The binder covers a largely helical surface of its target, a VRR-NUC domain-containing protein from Actinomycetes. Several leucines give this surface a nonpolar character, while polar and charged side chains lie among them and in the adjoining loops. The binder, a miniprotein of 85 residues, meets it mainly with its second helix.

Target sequence: MKPRLGEDMSEDELKKAVLDLCKTLHLRTAHFRPARTEQGWRTPVEGDGQGWPDLVIAGPGGALFRELKSRTGRVEPDQKVWLSVLTAAGENAGVWRPIDLLNGTIGQELNAIRRRPRRATPMR

Starting binder sequence: MKEEILKLLEYIIENAKSIKARTYAQGAKLIIEDGPLTPEEILKVFAEFYEKTKDELEFDGKNEEEALKLIKKYYELYEEKRKKQ

Modelled complex:
Amino acid sequence: MKPRLGEDMSEDELKKAVLDLCKTLHLRTAHFRPARTEQGWRTPVEGDGQGWPDLVIAGPGGALFRELKSRTGRVEPDQKVWLSVLTAAGENAGVWRPIDLLNGTIGQELNAIRRRPRRATPMR
Amino acid sequence: MKEEILKLLEYIIENAKSIKARTYAQGAKLIIEDGPLTPEEILKVFAEFYEKTKDELEFDGKNEEEALKLIKKYYELYEEKRKKQ
Repeated sequence: MKPRLGEDMSEDELKKAVLDLCKTLHLRTAHFRPARTEQGWRTPVEGDGQGWPDLVIAGPGGALFRELKSRTGRVEPDQKVWLSVLTAAGENAGVWRPIDLLNGTIGQELNAIRRRPRRATPMR
Repeated sequence: MKEEILKLLEYIIENAKSIKARTYAQGAKLIIEDGPLTPEEILKVFAEFYEKTKDELEFDGKNEEEALKLIKKYYELYEEKRKKQ
């Protein structure tokens, strides 16, 4: 199958675009990069650090935990465990791929945490 | 003006050759849609988008000339209002 324009962007290209969008929307971000260890490339987080999400994004409306993948990139088992545990705990965890940038899903999810939710339901 | 700027940003999102231009256009569109913004605030958001992307505004598709005219129109309108401050 041939990907549409931009769907074949690398994971790093997706990350750069997401960080640009977060900056535009004034959201705080933390990106967790693998580091070289004796066991190979590992996320440098103590505890259950393997599979920790690539990206944490926070604004007045909440936080997102996101694994970034290229169009065909595999979500590793440890990554799936972290996303599942965070979701079960009530956190907003998930996977973003290039299609999610291109179809506006990433933008909508970022926009949802830009403001505190009280705007929609004013109190008397 | 708001509707025309939003349609212009959607055109840029769909047709710009640069992922950077598309990404910044998405951001501008979301800010303007989220409102409420004054007309001056809308122009400022659009102008900031333009200033970040002006070296990458090339398009695949019909209506490129029309899009470029509208970009110029609203950036010049922003510049005119800024000078009168």

Nothing here is measured in a laboratory: every structure and every effect of a change is computed. Each round alters the binder and compares the variant with the parent sequence, the best design up to that point.

## Round 1: positions 22 and 27

Arginine 22 to glutamine and glycine 27 to proline: a far worse binder, by prediction. No reliable complex emerges. In the parent, Arg22 rests on the target's Leu5, and Gly27 grazes its Leu21, Thr24 and Leu25. Proline lacks the amide hydrogen that a helix needs, so it plausibly distorts the binding helix, although the two changes are not separated here.

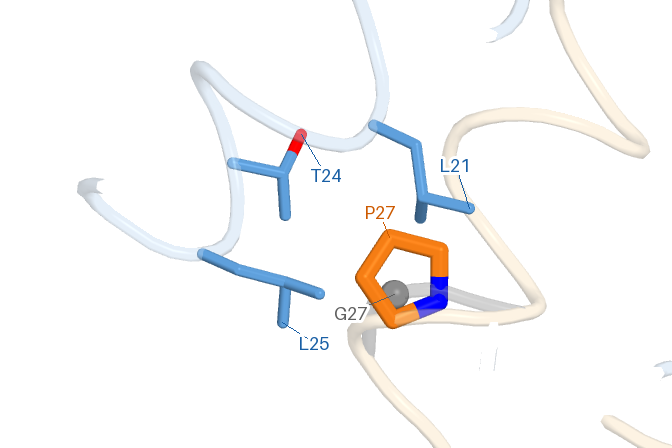
Glycine 27 to proline, overlaid on the parent's pose near target Leu21, Thr24 and Leu25, with the old residue gray, the new one orange and target residues blue. Throughout, dashed lines are the polar contacts of just the one model drawn; the text follows the consensus of the predictions, so the two can differ.

## Round 2: positions 16 and 31

If alanine 16 were changed to histidine and isoleucine 31 to methionine, binding would probably be about the same. His16 only brushes the target's Leu5, as alanine does, and Met31 takes over the packing against its Leu25, suggesting that either nonpolar side chain serves. The binder's Gln26 gains a hydrogen bond to the backbone of target Gly107, without evident benefit. The parent stays.

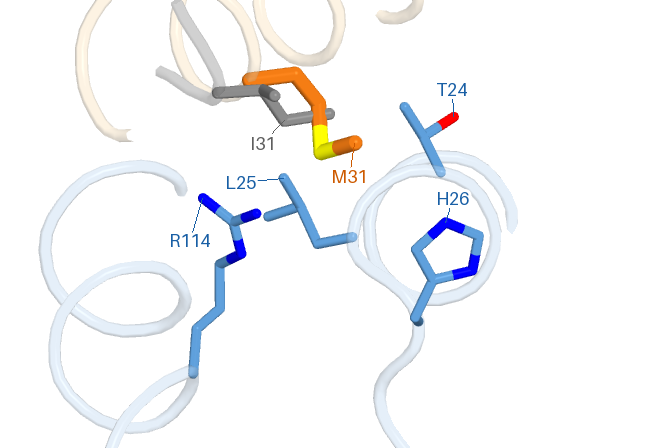
Isoleucine 31 to methionine, beside target Thr24, Leu25, His26 and Arg114.

## Round 3: positions 22 and 30

In the variant with arginine 22 to threonine and leucine 30 to alanine, predicted binding is far weaker than in the parent sequence. The model cannot place the binder with confidence. Leu30 normally nestles against the target's Leu25, Gly107 and Asn111, and alanine would leave much of that space empty. Threonine, a poor helix former, may also contribute.

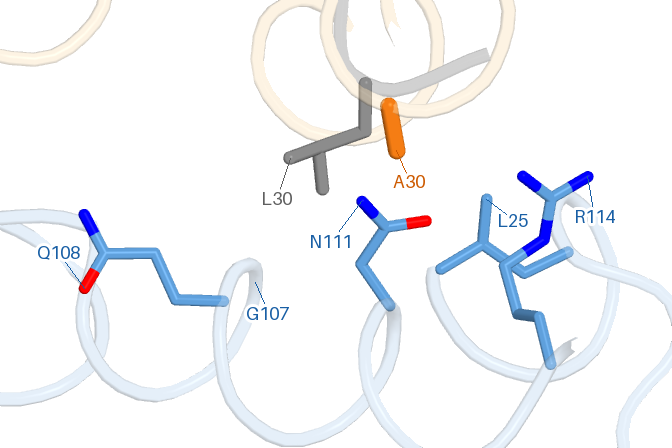
Leucine 30 to alanine, among target Leu25, Gly107, Gln108, Asn111 and Arg114.

## Round 4: positions 22, 23 and 30

Arginine 22 to lysine, threonine 23 to isoleucine and leucine 30 to tyrosine: a much poorer predicted binder. Its position on the target is uncertain. The parent's Thr23 sits against target Ala17 and Leu21, so both it and Leu30 give way to larger side chains at close contacts. Crowding is a reasonable inference, but no single change can be blamed.

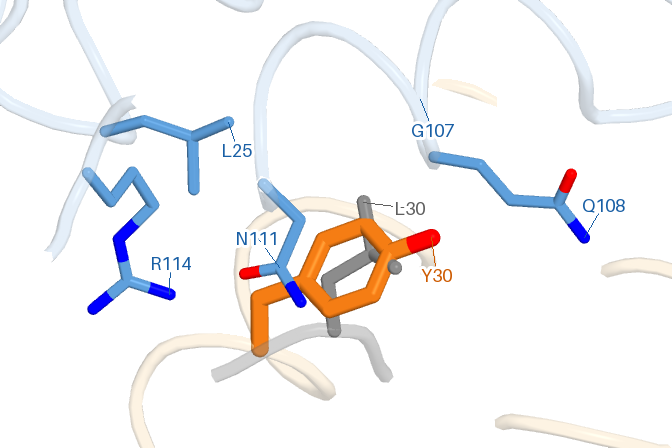
Leucine 30 to tyrosine, among target Leu25, Gly107, Gln108, Asn111 and Arg114.

## Round 5: positions 24 and 30

If tyrosine 24 became phenylalanine and leucine 30 became tyrosine, binding would probably be severely compromised. No dependable arrangement is found. Phenylalanine keeps the ring that lies against the target's Asp20 and loses only a hydroxyl. Tyr30 is therefore the likelier culprit, with a rigid ring where the smaller leucine fits.

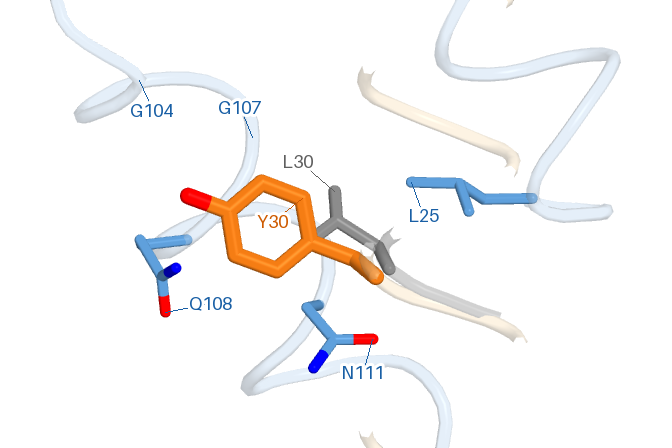
Leucine 30 to tyrosine, overlaid on the parent's pose near target Leu25, Gly107 and Asn111.

## Round 6: positions 22 and 24

With arginine 22 to glutamine and tyrosine 24 to histidine, modelled binding is stronger than in the parent sequence. Gln22 leaves the target's Leu5 and lightly meets its Leu102, while His24 only skims its Asp20 and Thr24, where tyrosine lies firmly on Asp20. These lighter contacts do not explain the gain. Both changes are carried forward, and the tolerance of Gln22 points to proline as the trouble in round 1.

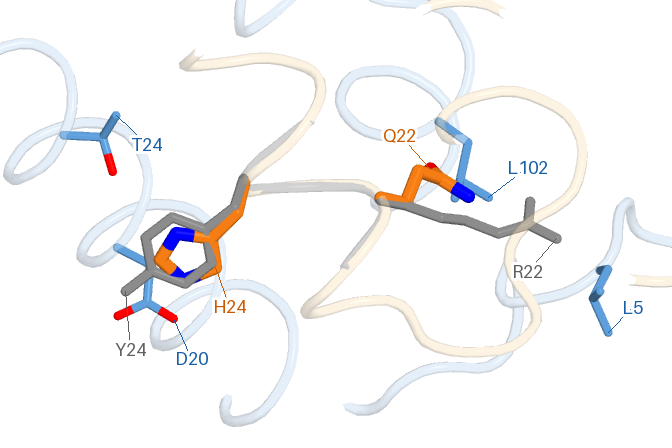
Tyrosine 24 to histidine and arginine 22 to glutamine, with target Leu5, Asp20, Thr24 and Leu102.

## Round 7: positions 23, 30 and 34

Threonine 23 to leucine, leucine 30 to tyrosine and aspartate 34 to tryptophan: a far worse binder in the model. It has no well-defined placement. Besides enlarging two packed side chains, this variant removes the carboxylate that forms salt bridges with the target's Arg114 and Arg115. Either crowding or the lost charge pairing could be responsible.

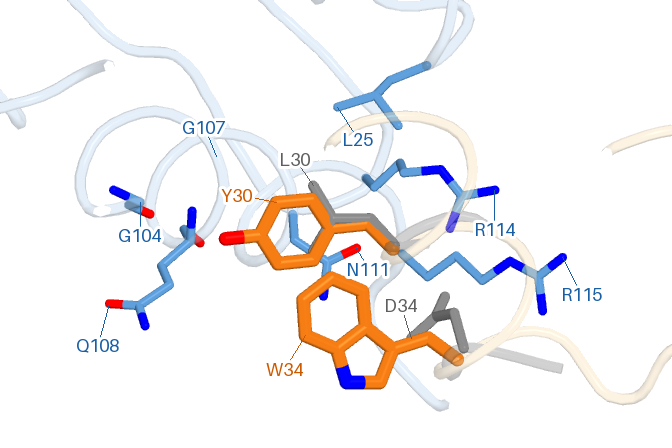
Leucine 30 to tyrosine and aspartate 34 to tryptophan, overlaid on the parent's pose near target Leu25, Asn111, Arg114 and Arg115.

## Round 8: positions 22, 31 and 34

If glutamine 22 were changed to arginine, isoleucine 31 to threonine and aspartate 34 to asparagine, binding would probably be greatly impaired. Neutral Asn34 trades the salt bridges for a hydrogen bond to the target's Asn111. Thr31 only grazes target Thr24, Leu25 and Arg114, whereas isoleucine packs against the first two, and Arg22 shifts from target Leu102 to a faint contact with Leu5. Lost charge pairing and looser packing likely both matter.

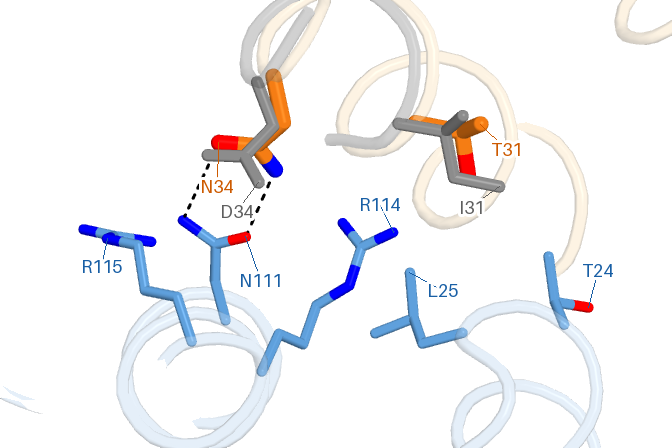
Aspartate 34 to asparagine and isoleucine 31 to threonine, with target Thr24, Leu25, Asn111, Arg114 and Arg115.

## Round 9: positions 22, 31 and 34

In the variant with glutamine 22 to arginine, isoleucine 31 to phenylalanine and aspartate 34 to isoleucine, expected binding is far weaker than in the parent sequence. No convincing complex forms. Isoleucine offers the target's arginines no opposite charge, and phenylalanine may be too broad for the space beside its Thr24 and Leu25.

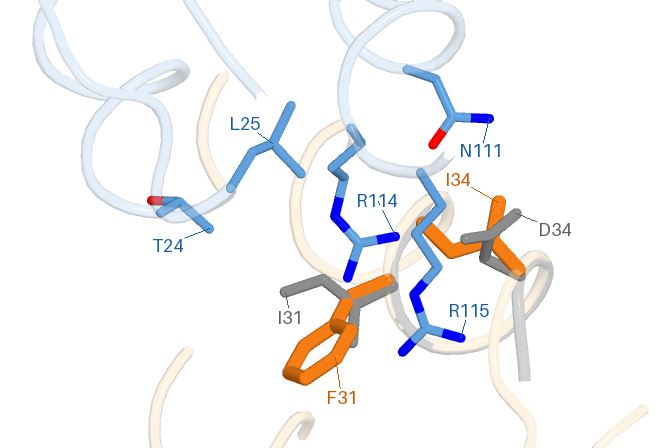
Aspartate 34 to isoleucine and isoleucine 31 to phenylalanine, overlaid on the parent's pose near target Thr24, Leu25, Arg114 and Arg115.

## Round 10: positions 31, 35 and 52

Isoleucine 31 to histidine, glycine 35 to lysine and lysine 52 to glycine: a much worse predicted binder. The model settles on no clear placement. Histidine brings polarity to a nonpolar contact, and Lys35 adds positive charge where glycine brushes the target's Arg115. Gly52 gives up a light touch on target Thr24 and may loosen the binder's third helix. Any of these could contribute.

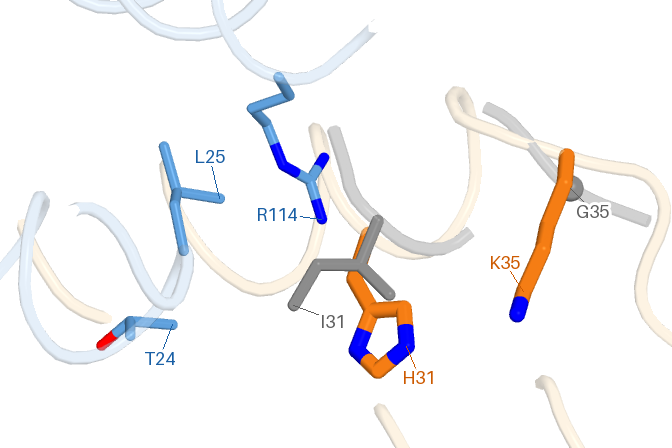
Isoleucine 31 to histidine and glycine 35 to lysine, with target Thr24, Leu25 and Arg114.

## Round 11: positions 19, 30 and 34

If isoleucine 19 became tryptophan, leucine 30 tyrosine and aspartate 34 tryptophan, binding would probably be badly compromised. The complex is again poorly defined. Ile19 ordinarily lies against the target's Met9, a natural nonpolar pairing. Because the other two changes also appear in round 7, this loss says little about Trp19 itself.

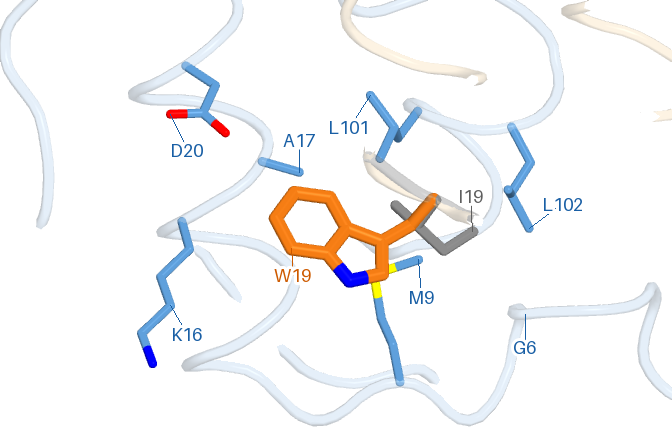
Isoleucine 19 to tryptophan, overlaid on the parent's pose near target Met9, Ala17, Leu101 and Leu102.

## Round 12: positions 24 and 48

With histidine 24 to phenylalanine and glutamate 48 to phenylalanine, computed binding is far weaker than in the parent sequence. No trustworthy placement results. His24 meets the target's Asp20 and Thr24 only lightly, and Glu48, on the third helix, has no lasting target contact, so the old contacts do not account for the loss.

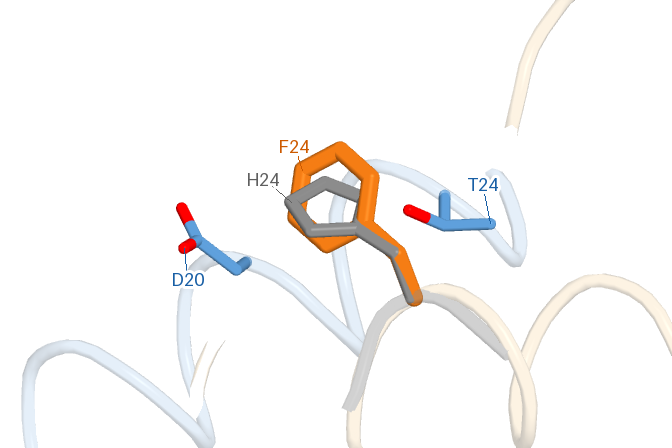
Histidine 24 to phenylalanine, overlaid on the parent's pose beside target Asp20 and Thr24.

## Round 13: positions 24 and 82

Histidine 24 to phenylalanine and arginine 82 to lysine: essentially no change in predicted binding. Phe24 restores ring packing against the target's Asp20, while position 82 makes no stable target contact with either residue. The parent stays, but phenylalanine is evidently acceptable at 24, which implicates Phe48 in round 12 and Tyr30 in round 5.

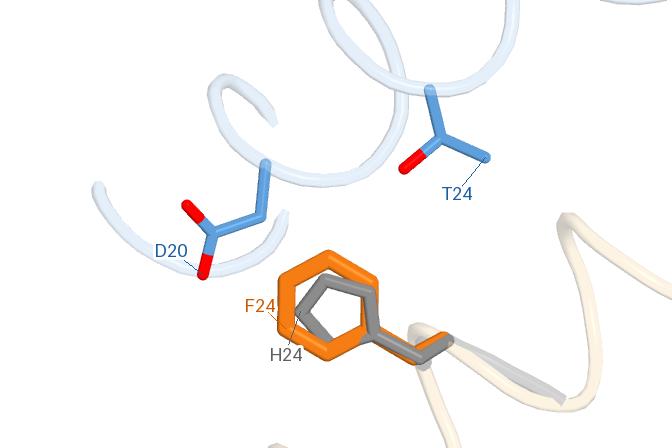
Histidine 24 to phenylalanine, beside target Asp20 and Thr24.

## Round 14: positions 22, 24 and 53

If glutamine 22 were changed to methionine, histidine 24 to phenylalanine and threonine 53 to serine, binding would probably be improved. Met22 packs against the target's Leu101, replacing glutamine's glancing contact with Leu102, and Phe24 again rests on target Asp20. Position 53 has no persistent target contact before or after. Since Phe24 brings no gain in round 13, methionine's flexible, nonpolar side chain is the likeliest source, though it is not tested alone. All three changes enter the parent sequence.

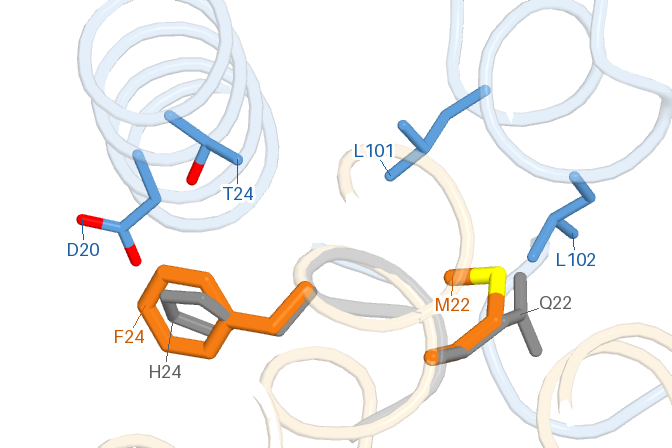
Histidine 24 to phenylalanine and glutamine 22 to methionine, with target Asp20, Thr24, Leu101 and Leu102.

## Round 15: positions 48 and 60

In the variant with glutamate 48 to phenylalanine and aspartate 60 to serine, predicted binding is much weaker than in the parent sequence. The model finds no secure arrangement. Neither original residue holds the target, so contacts give no explanation. Phe48 is shared with round 12 and may act indirectly, perhaps through the binder's fold.

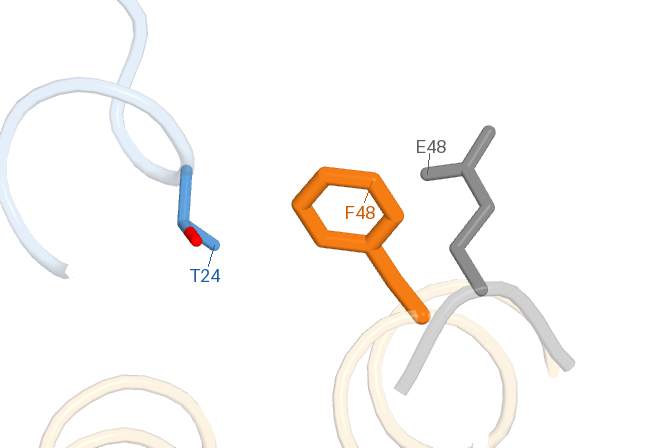
Glutamate 48 to phenylalanine, with target Thr24.

## Round 16: positions 27, 28 and 34

Glycine 27 to tyrosine, alanine 28 to glutamine and aspartate 34 to alanine: a far worse binder, as modelled. It cannot be positioned reliably. Gly27 and Ala28 both lie close to the target's Thr24, where larger side chains could hold the helices apart. Ala34 also cannot form the salt bridges to target Arg114 and Arg115.

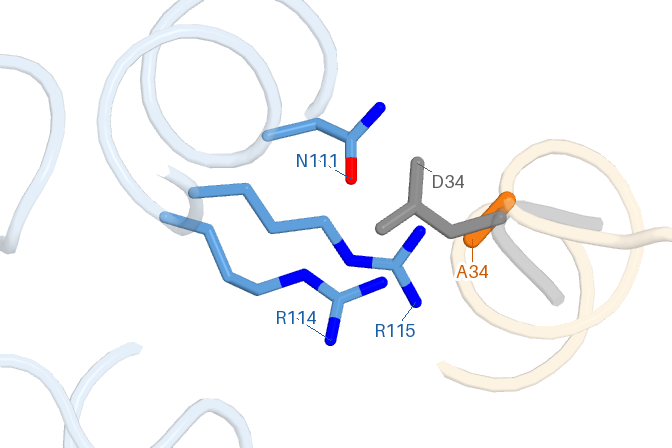
Aspartate 34 to alanine, near target Asn111, Arg114 and Arg115.

## Round 17: positions 35, 36 and 69

If glycine 35 became proline, proline 36 aspartate and lysine 69 arginine, binding would probably be little affected. Pro35 loses glycine's backbone hydrogen bond to the target's Arg115, and the binder's Asp34 loses its salt bridge to Arg114 while keeping the one to Arg115. Positions 36 and 69 remain without regular target contact. The lost interactions seem dispensable here, and the parent stays.

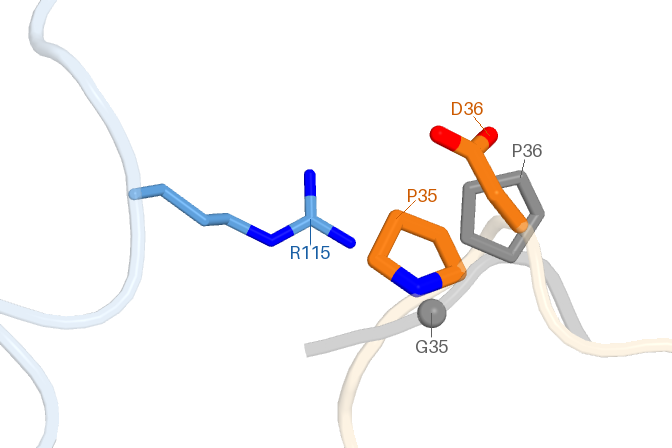
Glycine 35 to proline and proline 36 to aspartate, near target Arg115.

## What the target favors

The best design is that of round 14, which differs from the start by arginine 22 to methionine, tyrosine 24 to phenylalanine and threonine 53 to serine. It is predicted to bind far better than the starting design, and its interface is modelled with confidence.

Final binder sequence: MKEEILKLLEYIIENAKSIKAMTFAQGAKLIIEDGPLTPEEILKVFAEFYEKSKDELEFDGKNEEEALKLIKKYYELYEEKRKKQ

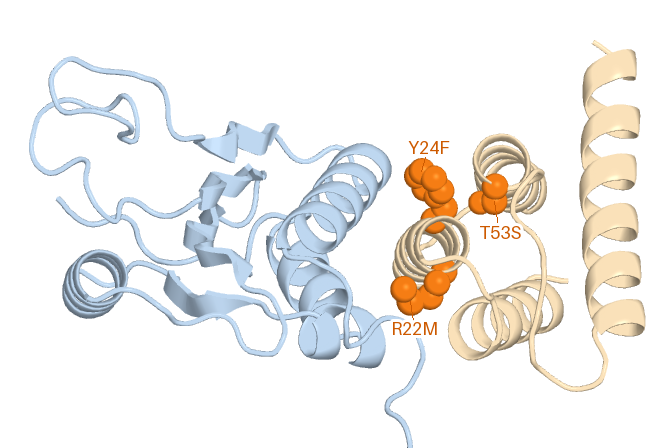
The whole final complex, with the target pale blue, the binder pale orange and the side chains that differ from the start as orange spheres.

The predictions favor a binding helix lined with medium-sized nonpolar side chains: Ile19 on the target's Met9, Met22 on its Leu101, Leu30 against its Leu25, Gly107 and Asn111, and isoleucine or methionine at 31 on its Leu25. Between these, the binder's Thr23 fits against target Ala17 and Leu21, and Gln26 hydrogen-bonds to the backbone of target Leu101. Position 24 accepts phenylalanine or histidine beside target Asp20. At 34 the predictions favor aspartate facing the target's arginines, although the bridge to Arg114 can be spared.

They disfavor proline or bulk in place of Gly27, alanine or tyrosine at 30, polar or aromatic residues at 31, loss of the charge at 34, and phenylalanine at 48. Each of these appears only alongside other changes, so the warnings are inferences, best supported for Tyr30 and Phe48.